The target is a bacterial phosphoglycolate phosphatase.

Target sequence: MLKKECLVSIKLAIFDFDGTIADTRKAIVAAKQKTMRQMGLEVADERTCASTIGFSAKTGFEMIYPQLEEQKIDECVTIYRQEFEQIRKLMPPEIFPDVKDVLERLNQTQVVTTIASSRNTPSLKGFLDDMGIAEYFPYILGGNDTGKLKPDPEPVLKTLEELGYNACEALVIGDMPMDVAMGKNAGTHTCGVTYGNASRQQLEDAGAGYIIDSMRELIEVIDRI

Starting minibinder sequence: GLSTDENLMRILELGRHIRKAKRKGIPPFTPEERAEVEAFLEREAQNPDNRVFAEAVLNFLRQ

The two are predicted to dock like this:
């Protein structure tokens, strides 16, 4: 529907961060499991922890422990953020292959690159600075910057409004079904990446407009739109 | 059925609803609603992507 009604080139690429730009899976899983041990909770396995990565930390713990009261969930989030920062120093996450080259190529071809992430905003900014890629993102939204989180379209709609683009001029790129849903709910083009935290089947079931196996393929996707 | 993503969000919302009702000391569902919710959660417990979350909410409901 969107592609047929709005046949213009892509001018804006809105990226997720965790599992799309940066390989944060090991650090996140370790931090969640350490939090669970510290809280005296039954420790969830790696697969379960990873399944929550696309959600906010609060939502992730709610999914695993629906019986926990909000106060205990908030305590989990506080401990998790402390543990994650310690683990990050020991096991610094790396940028996925080709990401930096693609960001550079998109800037050269006048495609604006931004981030919409559920990650808390101070942590997101710290990563971008540490990885030396903050310069590619004139606009970012972390979990602290919107009232509603993925899959709600608010992060995308706010980005579109701030930068002055129509939804049909934008492509949302992420590794989780909720990234695809967020983009679809906002009316943008959507691209799922298979190298992150969700399977190709999950991205297909979410209705991703495009699915790629490496970030390098994004250039071809944008050209074909 | 609904897509896996839609079902996962529904599981999350059900968990939140049950927690709110239990905090107030009231039943979260009518008997008819409960039967529908349990059938949904049991079905989703057969989906490997949602199994752990569906089982957690189902167990919580049954406590």
């Amino acid at each position: 529907m969107l592609k047929k009604e709005c046949l213009v080139s892509i001018k804006l690429a809105i990226f997720d961060f965790d599992g799309t730009i940066a390989d944060t899976r090991k650090a996140i899983v370790a931090a969640k499991q350490k939090t669970m041990r510290q809280m005296g909770l039954e420790v969830a396995d790696e697969r379960t922890c990873a399944s929550t990565i696309g959600f906010s930390a609060k939502t992730g713990f709610e999914m695993i422990y629906p019986q926990l009261e909000e106060q205990k969930i908030d305590e989990c989030v506080t401990i998790y953020r402390q543990e994650f920062e310690q683990i990050r120093k020991l096991m610094p996450p790396e940028i996925f292959p080709d990401v930096k080259d693609v960001l550079e190529r998109l800037n050269q071809t006048q495609v604006v690159t931004t981030i919409a992430s559920s990650r808390n905003t101070p942590s997101l900014k710290g990563f971008l600075d540490d990885m030396g890629i903050a310069e590619y993102f004139p606009y970012i939204l972390g979990g602290n910057d919107t009232g509603k989180l993925k899959p709600d379209p608010e992060p995308v709609l706010k980005t579109l409004e701030e930068l002055g683009y129509n939804a049909c001029e934008a492509l949302v790129i992420g590794d989780m079904p909720m990234d695809v849903a967020m983009g679809k709910n906002a009316g943008t083009h959507t691209c799922g990446v298979t190298y992150g935290n969700a399977s190709r089947q999950q991205l297909e079931d979410a209705g991703a407009g495009y699915i790629i196996d490496s970030m390098r393929e994004l250039i071809e996707v944008i050209d074909r739109i | 059925g609904l897509s896996t993503d839609e079902n996962l969000m529904r599981i999350l919302e059900l968990g939140r609803h049950i927690r709110k009702a239990k905090r107030k000391g009231i039943p979260p569902f009518t008997p008819e609603e409960r039967a529908e919710v349990e059938a949904f959660l049991e079905r989703e417990a057969q989906n490997p992507d949602n199994r752990v979350f569906a089982e957690a909410v189902l167990n919580f409901l049954r406590q």

Every structure and every effect on binding here comes from computation, not experiment.

## Step 1: position 60

We begin with F to T at position 60, in the binder's third helix, where the ring rests on target P66 and Q67. Carrying this edit, the design is predicted to bind far more weakly than the start, which remains the current lead. No reliable pose emerges; perhaps threonine is too small to cover that loop.

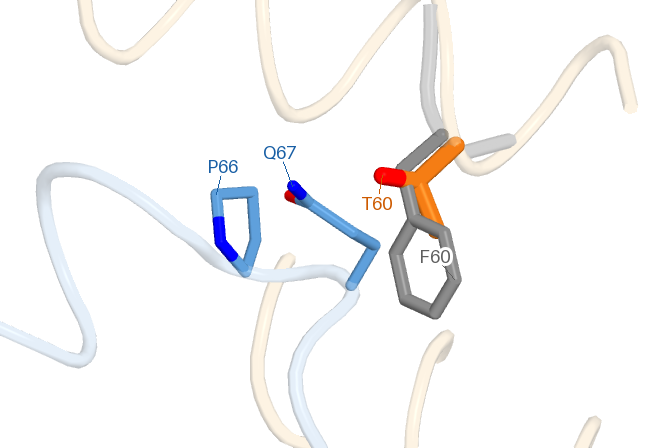
F to T at position 60, overlaid on the earlier pose, with the old side chain gray, the new one orange and target P66 and Q67 blue. Here and below, any dashes link polar atoms that lie close in one sampled model; the text counts only contacts that most of the models share.

## Step 2: positions 8, 9 and 60

Next come L to V at position 8, M to L at 9 and F to N at 60. In the first helix, L8 touches target F55 and M63, and M9 touches target F55 and P151. The computed outcome is strongly negative for binding. Again the pose is uncertain, and we cannot single out one edit.

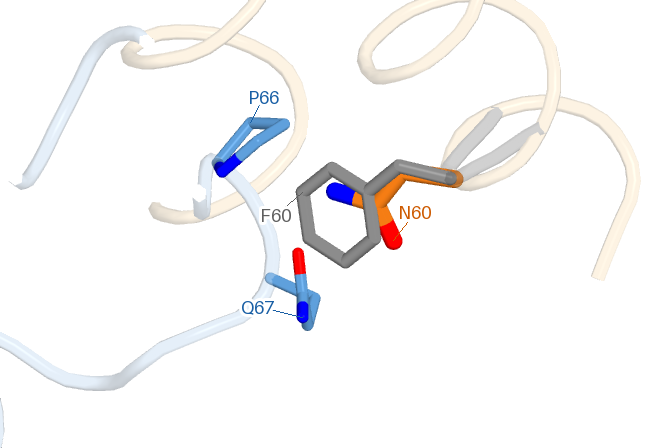
F to N at position 60, overlaid on the earlier pose beside target P66 and Q67.

## Step 3: position 16

Now take R to Q at position 16. This first-helix arginine hydrogen-bonds to target T59 and forms a salt bridge with E62. Against the current lead, the edit loses on predicted binding. There is no dependable pose, but the missing positive charge is a plausible cause.

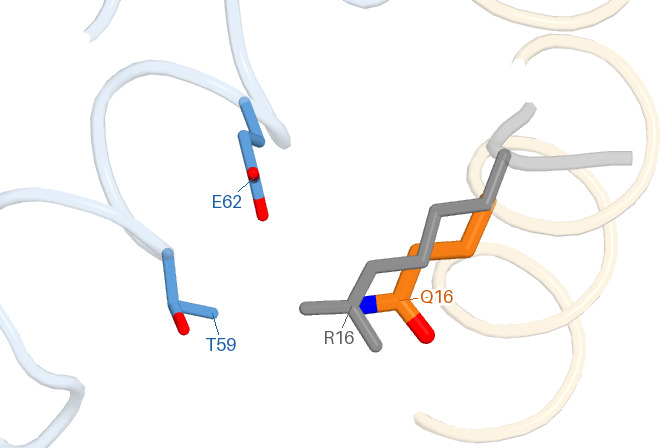
R to Q at position 16, with target T59 and E62.

## Step 4: positions 10 and 24

Here we have R to L at position 10 and K to E at 24, first-helix sites without steady target contact. With both, the design is expected to be a stronger binder, and it becomes the current lead. Neither new residue makes steady contact, so the contacts leave this gain unexplained.

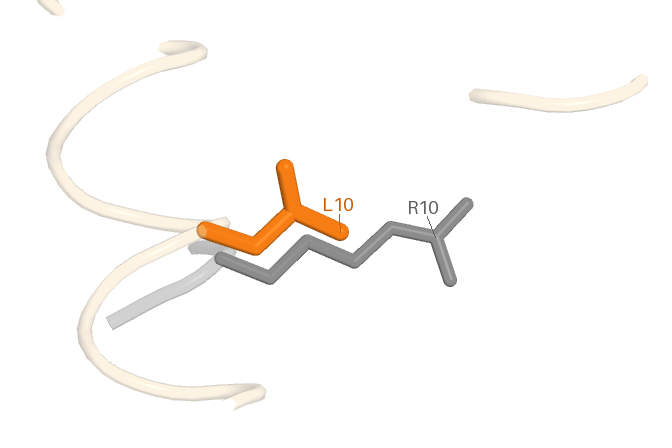
R to L at position 10, with no target residue close enough to draw.

## Step 5: positions 19, 52 and 57

This step combines R to V at position 19, V to L at 52 and V to Y at 57. R19 pairs with target E62 and hydrogen-bonds to the backbone of P66 and L68; binder V52 grazes target T48, and V57 touches target P66. The computed effect on binding is negative.

V19 now meets target E62 and M63, L52 reaches target E42, A44 and T48, and Y57 lies against target M63 and P66, hydrogen-bonding to the former's backbone. The pose has changed, and these contacts may not repay the lost salt bridge.

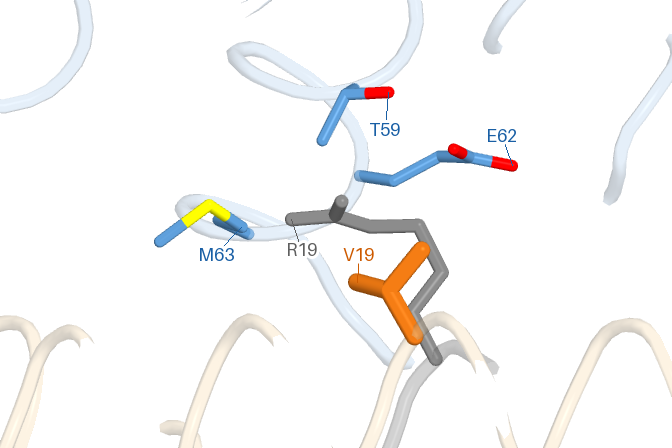
R to V at position 19 near target T59, E62 and M63, with the old binder overlaid on the new pose.

## Step 6: positions 5, 26 and 33

Consider D to L at position 5, I to V at 26 and E to V at 33. Only D5, in the first helix, has a steady partner, target P177. Against the current lead, the trio wins on predicted binding, and we carry it forward.

L5 spans target P151, P177 and M178, while the valines make no steady contact. A nonpolar side chain plausibly suits this greasy patch, though that edit is not isolated.

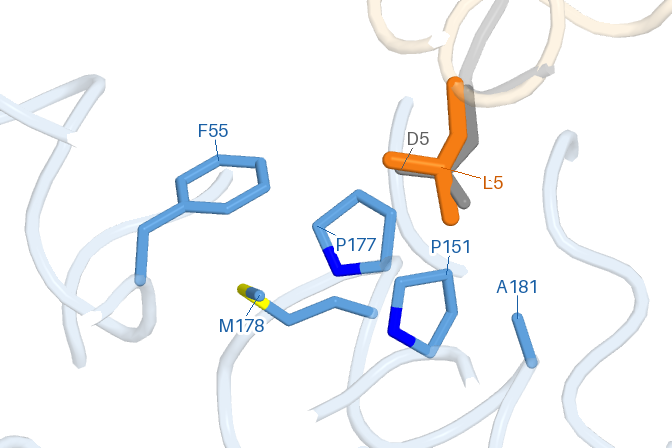
D to L at position 5, with target P151, P177 and M178.

## Step 7: positions 5, 12 and 16

Now come L to Y at position 5, L to V at 12 and R to I at 16. L5 covers that same patch, L12 touches target T59, and R16 pairs with target E62. Carrying these, the design is predicted to be a weaker binder than the current lead.

Y5 loses target P151, V12 shifts to target M63, and I16 has no steady partner, although binder R19 gains packing against target P66. Both the lost salt bridge and the poorer coverage may contribute.

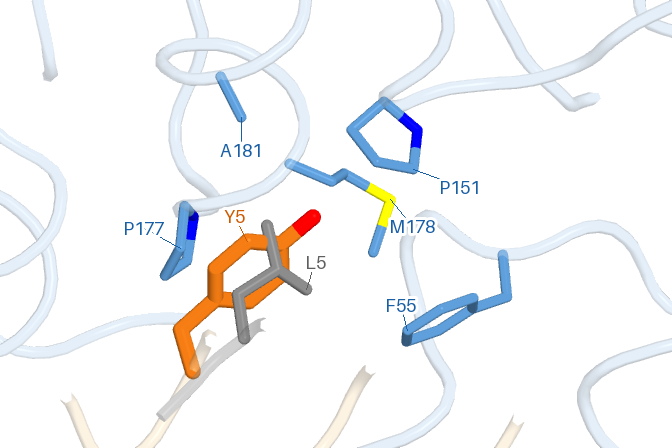
L to Y at position 5, with target P151, P177 and M178.

## Step 8: position 56

Next is A to E at position 56, where the third helix meets target P66. Compared with the current lead, the computed outcome is negative. Glutamate still touches the proline, so the cost may lie in placing a charge against a nonpolar ring.

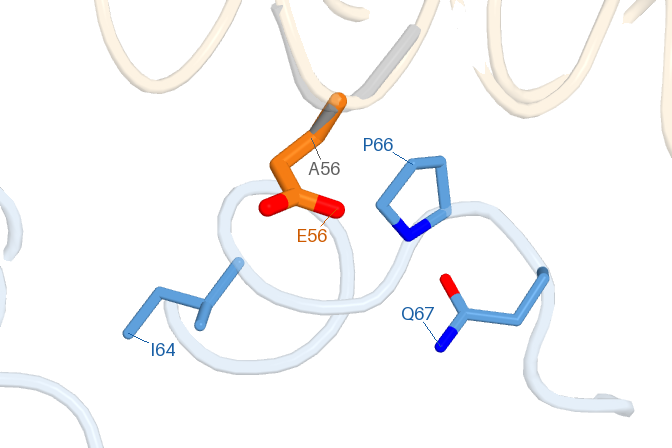
A to E at position 56, with target I64, P66 and Q67.

## Step 9: position 53

Take F to L at position 53, whose ring extends from the third helix to target T48, S51, T52 and M63. Against the current lead, this is expected to lose heavily on binding. Leucine retains only M63, suggesting that the broad ring is needed to span the site.

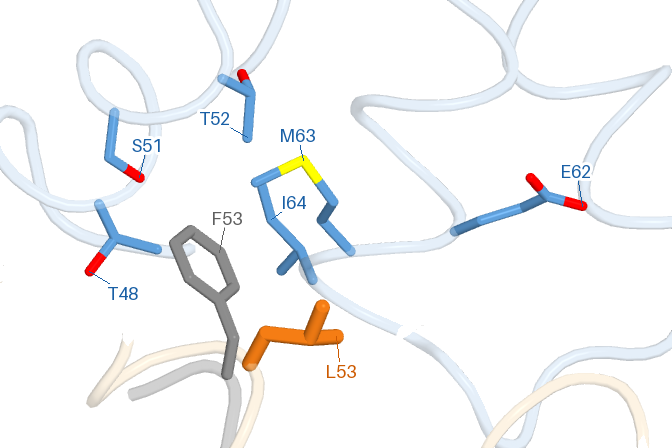
F to L at position 53, with target T48, S51, T52 and M63.

## Step 10: positions 12 and 19

We pair L to F at position 12 with R to P at 19. L12 touches target T59, while R19 holds target E62 and the P66 backbone. With these edits, predicted binding is far weaker than the current lead's. No trustworthy pose appears. Proline removes the charge and may disrupt the helix, while phenylalanine may crowd the interface.

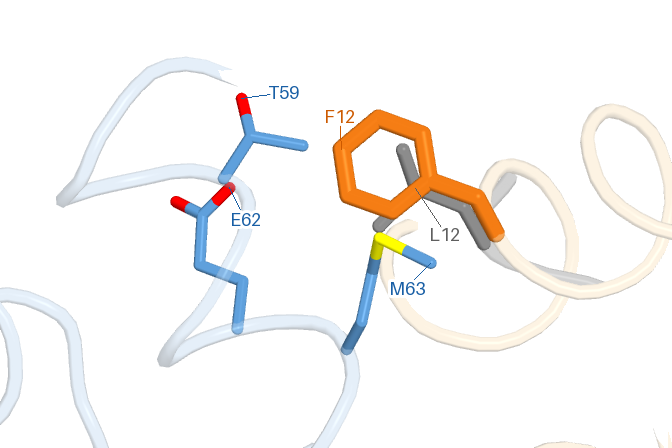
L to F at position 12, with target T59, E62 and M63.

## Step 11: position 60

With F to L at position 60, we revisit the ring on target P66 and Q67. The computed result is a loss for binding. Leucine keeps both partners, and binder R23 gains a salt bridge to target E69. The contacts alone don't explain the loss; perhaps a flat ring fits proline better.

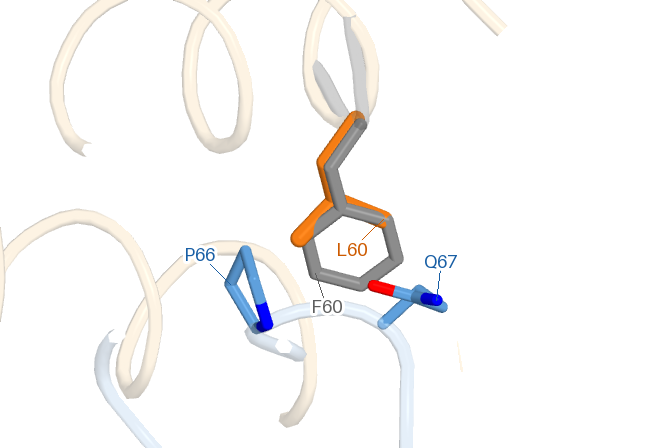
F to L at position 60, with target P66 and Q67.

## Step 12: position 12

Now consider L to I at position 12, where leucine touches target T59. Against the current lead, this wins on modelled binding, and we keep it. Isoleucine contacts target F55 and M63 as well as T59. The two side chains are equal in size, so shape is the probable reason.

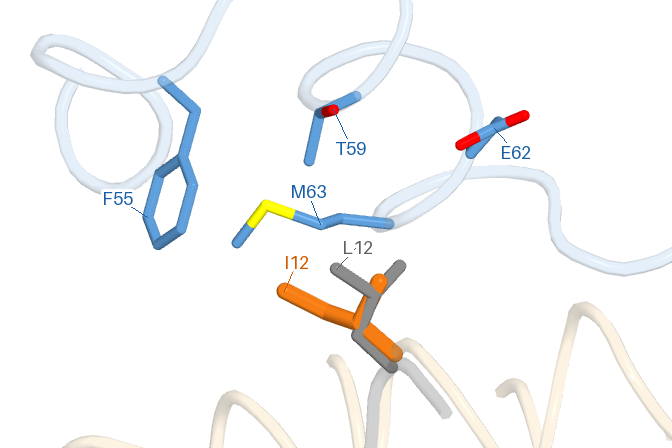
L to I at position 12, with target F55, T59 and M63.

## Step 13: position 8

One helical turn away is L to H at position 8, where leucine nestles against target F55 and M63. Carrying histidine, the design is predicted to be a much weaker binder than the current lead. Both contacts persist, so a polar ring may simply suit these hydrophobic partners poorly.

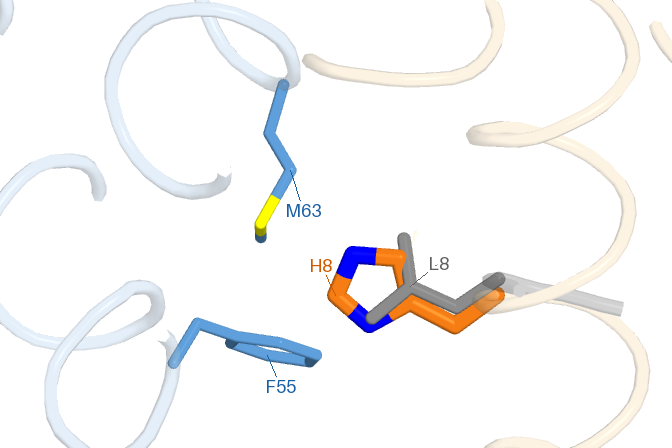
L to H at position 8, with target F55 and M63.

## Step 14: position 7

Next door comes N to A at position 7, which has no steady target contact. The computed outcome is positive for binding, giving us a new current lead. Alanine adds no steady contact to explain this, but it favors helices and may stabilize the first one.

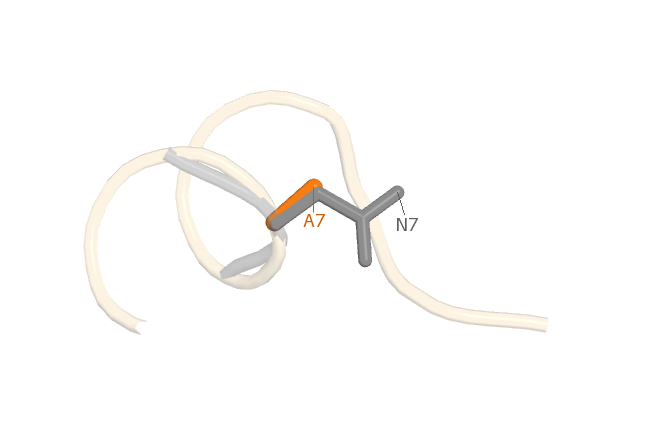
N to A at position 7, with no target residue near enough to show.

## Step 15: position 53

Here F to V at position 53 replaces the ring lying across target T48, S51, T52 and M63. Against the current lead, valine loses on predicted binding. Like leucine, it reaches only M63, again pointing to lost coverage.

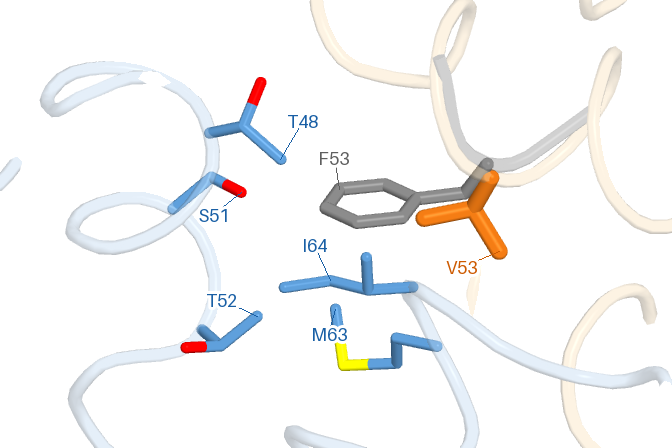
F to V at position 53, with target T48, S51, T52 and M63.

## Step 16: positions 12, 52 and 53

We combine I to W at position 12, V to T at 52 and F to Y at 53. I12 touches target F55, T59 and M63, V52 brushes target T48, and F53 covers the site we just saw. Carrying these, the design is expected to be a weaker binder than the current lead.

W12 trades target F55 for packing and a hydrogen bond with E62, and binder T52 still only brushes target T48. Y53 hydrogen-bonds to target S51 and the T48 backbone while touching T52, M63 and I64. Binder R16 loses its bond to target T59, so the extra bulk may disturb the fit.

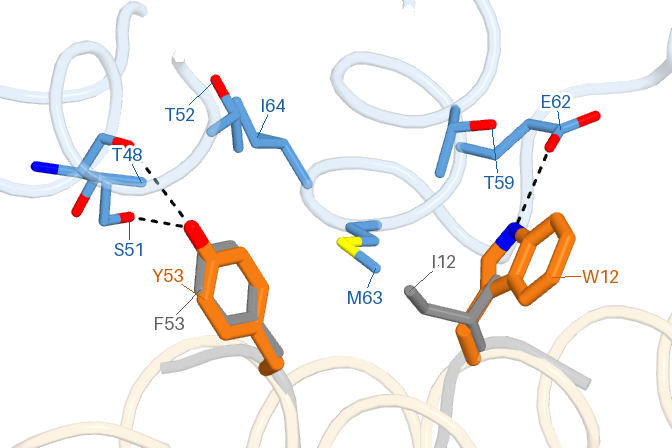
F to Y at position 53 and I to W at 12, with target T48, S51, T59, E62 and M63.

## Step 17: positions 53, 56 and 60

Along the third helix come F to Y at position 53, A to M at 56 and F to I at 60. F53 spans target T48, S51, T52 and M63; the other two share target P66. The computed effect on binding is sharply negative.

Y53 makes the same hydrogen bonds but packs only against target M63. M56 adds target I64, I60 keeps target P66 and Q67, and binder D49 stops packing against target Q202. Replacing both phenylalanines may be costly, though the edits cannot be separated.

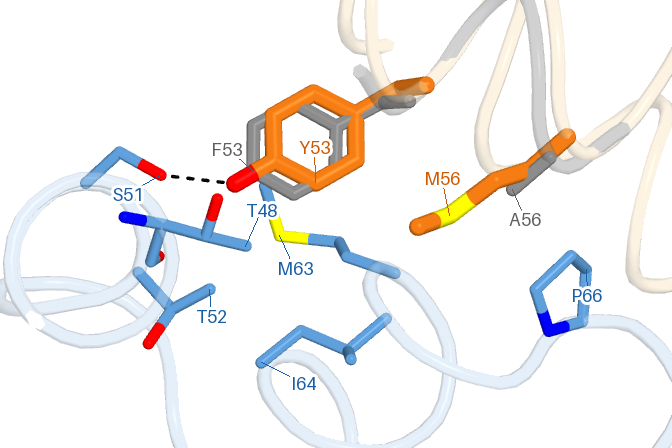
F to Y at position 53 and A to M at 56, with target T48, S51, M63, I64 and P66.

## Step 18: position 5

Now take L to K at position 5, where leucine covers target P151, P177 and M178. Against the current lead, this is predicted to lose badly on binding. Lysine merely skims M178, and binder D49 loses its hydrogen bond and packing with target Q202. A charge seems poorly suited to the nonpolar patch.

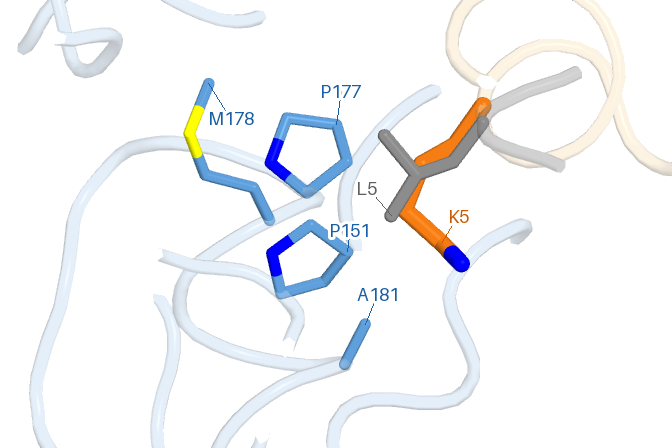
L to K at position 5, with target P151, P177 and M178.

## What this target wants

The best design comes from step 14 and is predicted to bind far better than the start, with a confidently modelled interface. It carries L5, A7, L10, I12, E24, V26 and V33.

Final sequence: GLSTLEALMLIIELGRHIRKAKREGVPPFTPEVRAEVEAFLEREAQNPDNRVFAEAVLNFLRQ

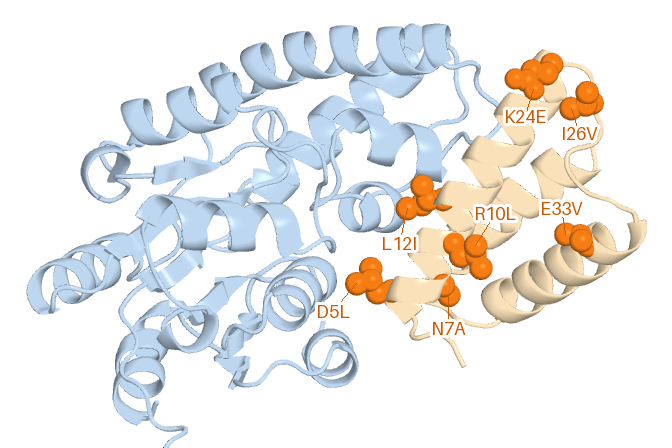
The final complex, with the target pale blue, the binder pale orange and side chains that differ from the start as orange spheres.

On the binder's first helix, the predictions favor nonpolar L5, L8, M9 and I12 against the surface formed by target F55, T59, M63, P151, P177 and M178. They also favor arginines at 16 and 19 beside target E62, though 19 is never edited alone. On the third helix, they favor phenylalanine at 53, reaching from target T48 to M63, and small A56, nonpolar V57 and aromatic F60 around target P66. Binder D49 adds a hydrogen bond to target Q202.

The predictions argue against charge at 5 or 56, histidine at 8, and smaller side chains at 53 or 60. New hydrogen bonds do not guarantee better predicted binding, and positions without steady target contact can still improve it.